The target is an extracellular membrane protein with a CFEM domain, from Zymoseptoria tritici.

Target sequence: MQLTKYLLLATTMSTAVSARIGVTQNCVGPPGYEAVSMCKKAGGTQTNVQGDDFGCCLPAQLKAVQTYRQLCKSAHGSEPHPFTPTYCRLG

Starting minibinder: NNNKVEKEAEKYSLEELLEVLEELVRKELPSLPKKERKVIRRGVRKVRRAVKKGKVKLVKRLIAQITWFILNGPPEEAELEAAIEEEEQ

All structures and outcomes here were computed rather than measured, so every statement about binding is a prediction.

The first trial made the substitution Leu17Tyr in the binder's second helix, where leucine packed against target Tyr87. The variant underperformed the starting design in silico. It could not be placed confidently on the target, perhaps because the larger ring did not fit beside Tyr87. The starting design remained the parent, the design on which the next substitution was made.

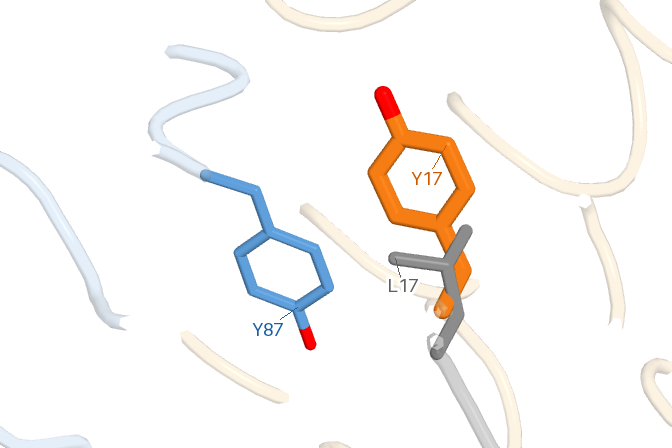
Binder Leu17Tyr beside target Tyr87, with the old side chain gray, the new one orange and the target's residues blue. Only one of the repeated predictions is pictured each time, with dashes for its possible hydrogen bonds; some don't hold up in repeat predictions, and the text doesn't count them.

Trial 2 introduced Ile63Tyr in the fourth helix, at a residue that only grazed target Tyr87. In silico, it underperformed the parent by a wide margin. Again no reliable pose emerged. Replacing a compact, branched side chain with a long aromatic one may have disturbed the binder's own packing.

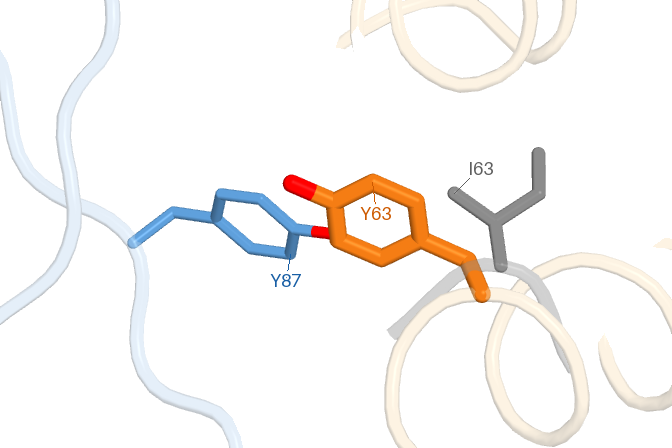
Ile63Tyr near target Tyr87, with the variant laid onto the parent's pose.

In trial 3, Thr67Val removed a fourth-helix hydroxyl that hydrogen-bonded to target Tyr87. The design performed on a par with the parent in silico and was not kept. The binder shifted, leaving valine in light contact with target Val23, Pro85 and Tyr87. Valine is nearly the same shape as threonine, so size may have mattered more here than the hydrogen bond.

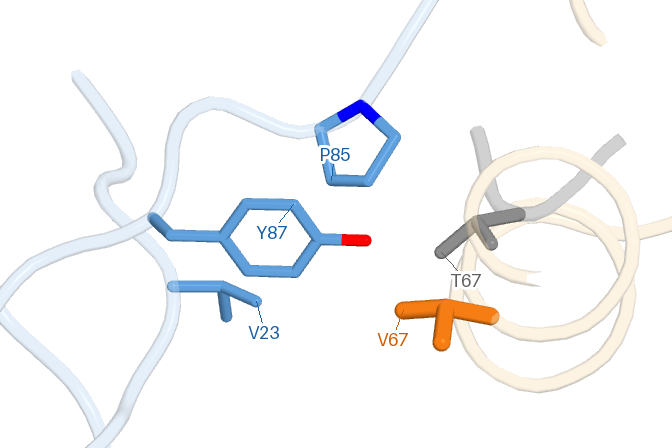
Thr67Val among target Val23, Pro85 and Tyr87.

Trial 4 combined Glu28Asp and Pro75Glu. Glu28, in the second helix, lay against target Leu62 and hydrogen-bonded to its backbone, while Pro75, in the fifth, had no lasting target contact. The pair outperformed the parent in silico, and both were carried forward. Asp28 kept both interactions, Glu75 stayed clear of the target, and a shift in pose brought binder Leu24 against target Gln61. The shorter acid may have drawn the helix closer, but neither substitution was tested alone.

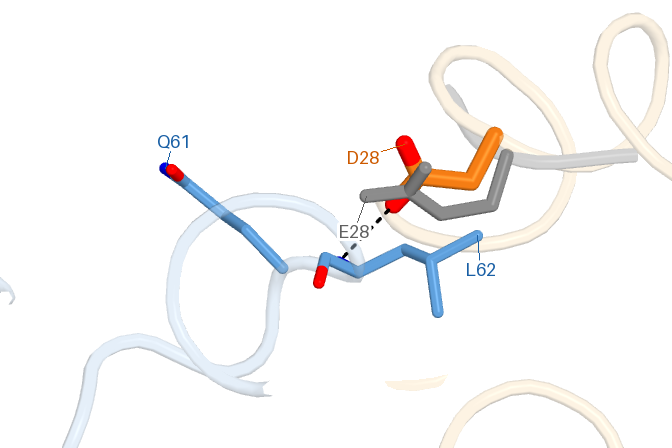
Glu28Asp with target Gln61 and Leu62, the old binder laid onto the new pose.

Leu71Tyr, in trial 5, altered a fourth-helix residue that rested on target Val23. This variant underperformed severely in silico. With no dependable pose to inspect, the cause was uncertain, though tyrosine may have been too bulky for a site occupied by leucine.

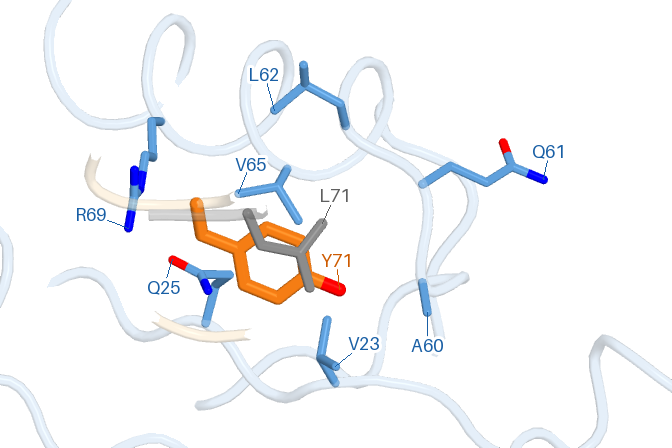
Leu71Tyr laid onto the parent's pose, near target Val23, Gln61, Leu62, Val65 and Arg69.

Trial 6 made Arg48Met in the third helix, where arginine had no consistent partner on the target. The variant outperformed the parent in silico and took its place. Methionine packed against Leu7 in the target's N-terminal helix, and a flexible, nonpolar side chain plausibly suited that leucine better than a charged one. The pose also moved. Binder Leu24 left target Gln61, but binder Glu19 gained contact with target Ala19 and a salt bridge to target Arg20, and binder Glu23 hydrogen-bonded to the backbone of that alanine.

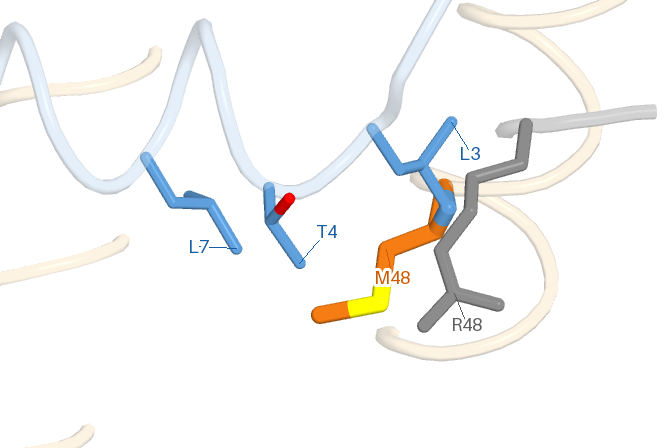
Arg48Met facing target Leu3, Thr4 and Leu7.

Trial 7 paired Glu15Ala with Val47Met. Glu15, in the second helix, brushed target Met13 and Arg20, and Val47, in the third, made no regular contact. Together they underperformed the parent in silico. Ala15 only skimmed target Ser14, and Met47 just reached target Leu7. Binder Glu19 and Glu23 lost their new interactions with target Ala19 and Arg20, which may explain the decline, though either substitution could have been responsible.

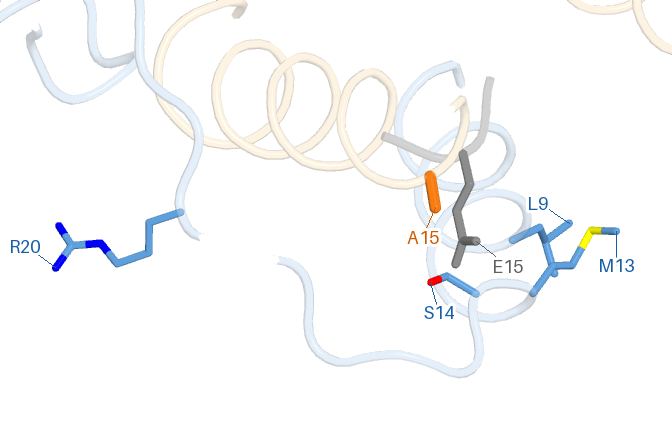
Glu15Ala near target Leu9, Met13, Ser14 and Arg20.

Two second-helix substitutions, Glu22Asn and Lys27Ile, came in trial 8. Glu22 had no stable target contact, and Lys27 leaned on target Gln61. In silico the result was essentially level with the parent, which was retained. Asn22 lightly touched target Ser14, and Ile27 still packed against Gln61, suggesting that lysine's hydrocarbon stem served this contact more than its charge did.

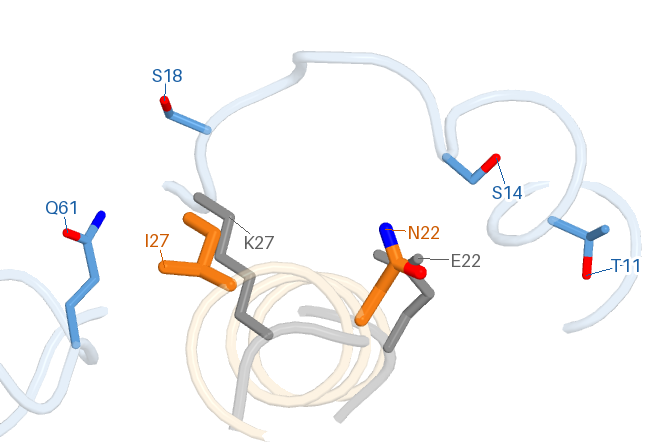
Glu22Asn and Lys27Ile with target Thr11, Ser14, Ser18 and Gln61.

Trial 9 brought Met48Lys together with Ala64Leu. Met48 lay against target Leu7, and Ala64, in the fourth helix, against target Tyr87. The combination underperformed in silico. Leu64 still met Tyr87, but Lys48 left Leu7 and only grazed target Gln2, while binder Glu19 and Glu23 again let go of target Ala19 and Arg20. A charge at position 48 probably suited Leu7 poorly, but the larger residue at 64 could also have contributed.

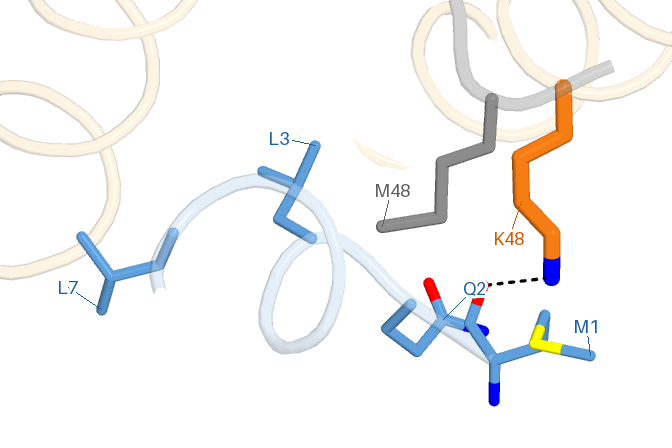
Met48Lys near target Met1, Gln2, Leu3 and Leu7.

In trial 10, Glu16His and Leu17Ser changed neighbors in the second helix. Glu16 packed on target Ile21 and formed a salt bridge with target Arg89, while Leu17 contacted target Tyr87. The variant underperformed the parent heavily in silico. Both new residues kept their packing partners, but the salt bridge vanished, and in the shifted pose binder Glu8 and Tyr12 lost contacts with target Thr86, Ile21 and Tyr87. Giving up a charge pair and a hydrophobic side chain at once probably loosened this patch.

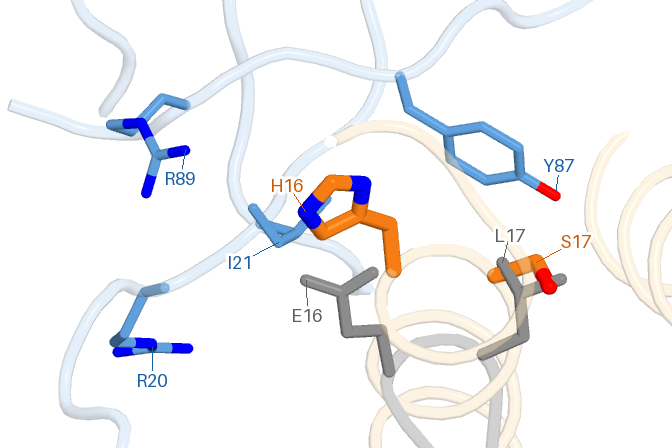
Glu16His and Leu17Ser with target Arg20, Ile21, Tyr87 and Arg89.

Trial 11 revisited Leu71Tyr on the current parent, where leucine touched target Val23, Gln61, Leu62 and Val65 and made a backbone hydrogen bond to target Arg69. The design underperformed in silico. Tyrosine kept all these contacts, reached target Ala60 and hydrogen-bonded to the backbone of target Gln61. However, binder Trp68 lost target Val23 and Thr86, and binder Met48 lost target Leu7. The ring seemed to gain its local contacts at the expense of fit elsewhere.

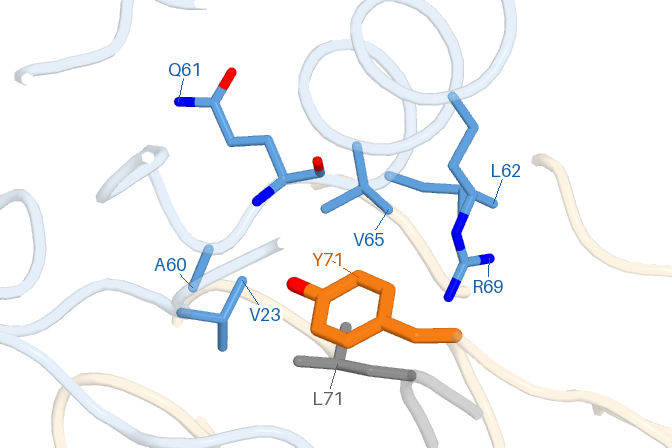
Leu71Tyr among target Val23, Ala60, Gln61, Leu62, Val65 and Arg69.

Trial 12 tested Glu8Phe and Leu14Ala. Glu8, in the first helix, sat against target Thr86, whereas Leu14, in the second, had no persistent target contact. In silico, the pair underperformed by a long way. Phe8 still touched Thr86 and Ala14 stayed off the target, but binder Glu19 and Glu23 lost their hold on target Ala19, and Glu23 also on target Gln61. Contacts at the substituted sites did not explain so large a drop. Leu14 may have supported the binder's fold.

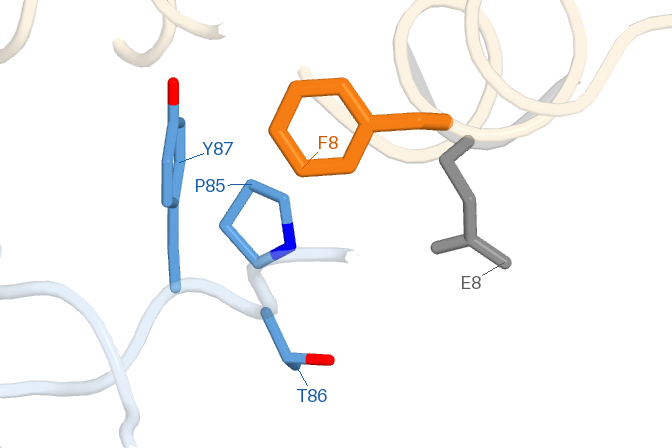
Glu8Phe near target Pro85, Thr86 and Tyr87, the old binder laid onto the new pose.

Asp28Ala, in trial 13, replaced the acid that packed against target Gln61 and Leu62 and hydrogen-bonded to the Leu62 backbone. It underperformed the parent in silico. Alanine kept only the packing on Leu62, and as the binder shifted, its Trp68 and Leu71 lost hydrophobic contacts. A carboxylate can accept a hydrogen bond from a backbone amide and a methyl group cannot, so the acid probably anchored this end of the helix.

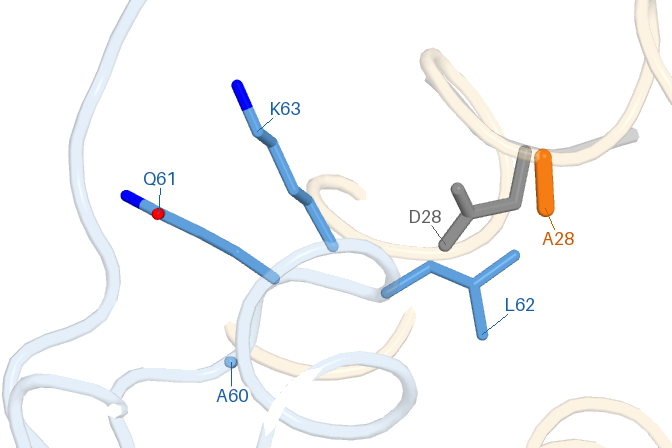
Asp28Ala beside target Ala60, Gln61, Leu62 and Lys63.

Trial 14 joined Tyr12Trp with Val59Ala. Tyr12, in the loop after the first helix, packed against target Ile21, Tyr87 and Arg89 and hydrogen-bonded to the Tyr87 backbone. Val59, in the fourth helix, made no sustained contact. This design outperformed the parent in silico and became the new one. Trp12 lay against target Ile21, Tyr87 and Cys88 without that hydrogen bond, and Ala59 remained off the target. In the adjusted pose, binder Glu8, Glu19 and Arg26 gained hydrogen bonds to the backbone of target Tyr87, Arg20 and Val17, respectively. The broader ring may have seated the binder better on these strand residues.

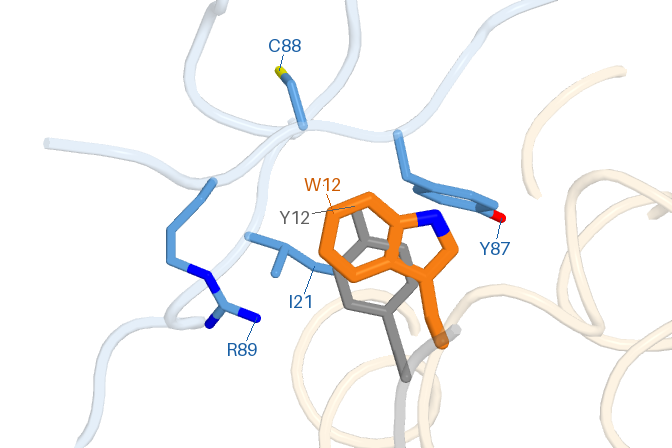
Tyr12Trp against target Ile21, Tyr87, Cys88 and Arg89.

Trial 15 tried Ala64Leu by itself, enlarging the small residue that faced target Tyr87. In silico it underperformed the parent. Leucine added a contact with target Pro85, but the binder moved, its Glu16 losing target Ile21 and its Glu19 losing target Ala19 and the Arg20 backbone. The extra bulk probably wedged the partners out of their earlier fit.

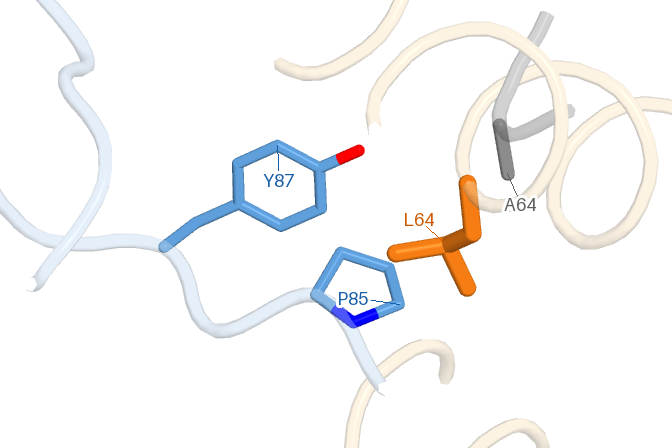
Ala64Leu beside target Pro85 and Tyr87.

In trial 16, Trp12Tyr reversed the substitution at target Ile21, Tyr87 and Cys88, leaving Ala59 in place. The reversion underperformed in silico. Tyrosine recovered its former contacts, but binder Glu19 and Arg26 lost their hydrogen bonds to the target's backbone. This comparison isolated tryptophan as beneficial, apparently through the way it positioned the rest of the binder.

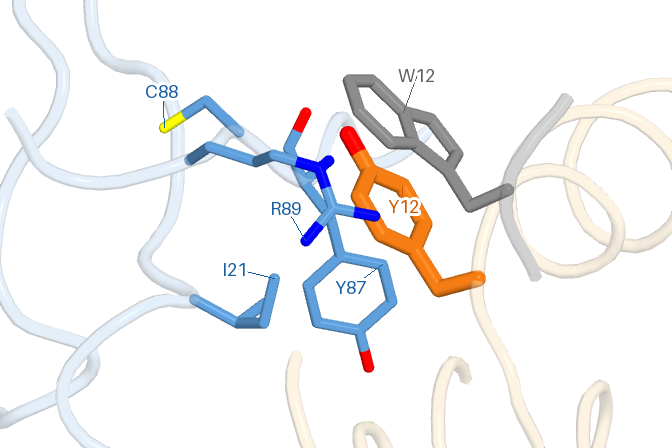
Trp12Tyr with target Ile21, Tyr87, Cys88 and Arg89.

Trial 17 coupled Trp12Tyr with Met48Arg. Trp12 lay on target Ile21, Tyr87 and Cys88, while Met48 by now only brushed target Leu7. The double reversion underperformed the parent in silico. Tyr12 behaved as in the previous trial, the same two hydrogen bonds disappeared, and Arg48 found no regular partner. Since Trp12Tyr alone had been unfavorable, the arginine's share was unclear.

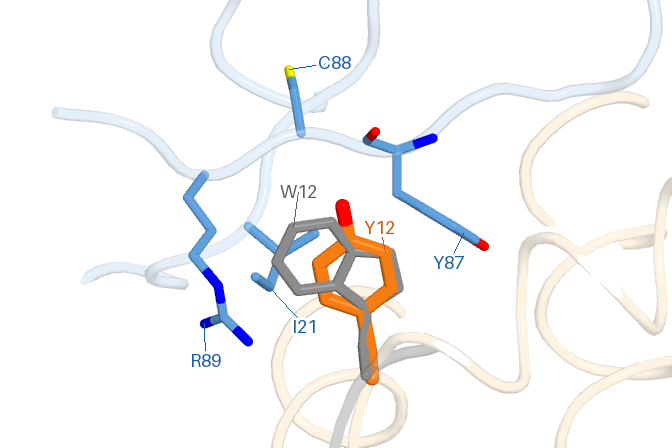
Trp12Tyr near target Ile21, Tyr87, Cys88 and Arg89 in the double variant.

Trial 18 combined Ala64Leu, facing target Tyr87, with Glu79Pro at a fifth-helix site without steady contacts. In silico, the variant underperformed. Leu64 still packed on Tyr87 and Pro79 stayed away from the target, but the pose shifted and binder Glu19 and Glu23 lost interactions with target Ala19 and Arg20. Crowding at position 64 was again a likely cause, although proline could also have disrupted its helix.

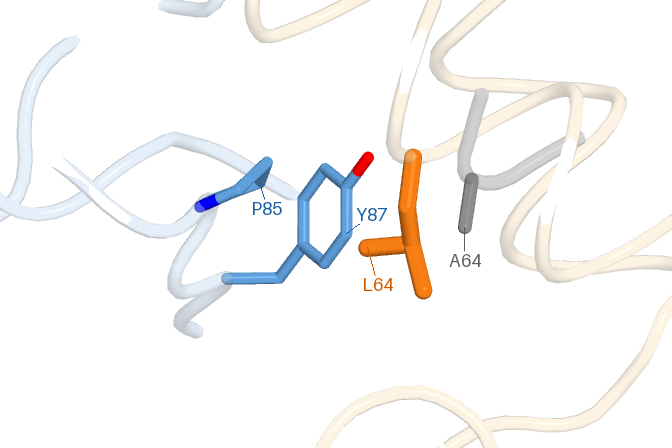
Ala64Leu near target Pro85 and Tyr87 in the double variant.

The best design overall came from trial 14 and carried Tyr12Trp, Glu28Asp, Arg48Met, Val59Ala and Pro75Glu. It far outperformed the starting design in silico, with a confidently predicted interface.

Final sequence: NNNKVEKEAEKWSLEELLEVLEELVRKDLPSLPKKERKVIRRGVRKVMRAVKKGKVKLAKRLIAQITWFILNGPEEEAELEAAIEEEEQ

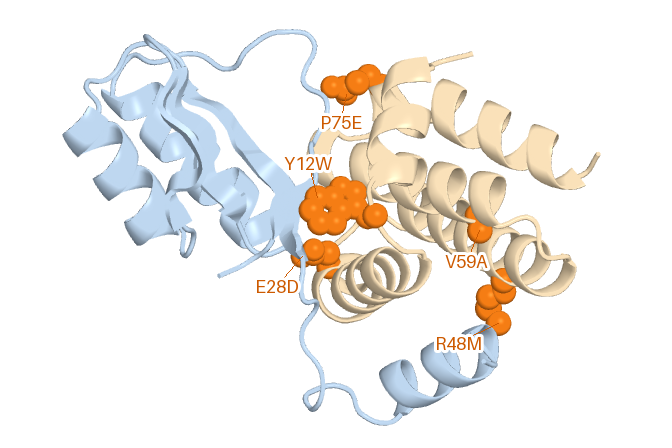
The whole final complex, with the target pale blue, the binder pale orange and the side chains that differ from the start as orange spheres.

Taken together, the predictions favored a binder that closely surrounded target Tyr87 and Ile21, with tryptophan at binder position 12, leucine at 17, isoleucine at 63, alanine at 64, and threonine or valine at 67. They favored leucine at 71 against target Val23, Leu62 and Val65, and methionine over arginine at 48, near target Leu7. The preferred designs also held acids at 16 and 19, paired with target Arg89 and Arg20, and at 23 and 28, bonded to the backbone of target Ala19 and Leu62. Of those four, only position 28 was tested alone.

The predictions argued against tyrosine at 17, 63 or 71, leucine at 64, and alanine at 28. Above all, they disfavored bulk that added a local contact while pulling the binder off its partners elsewhere on the target.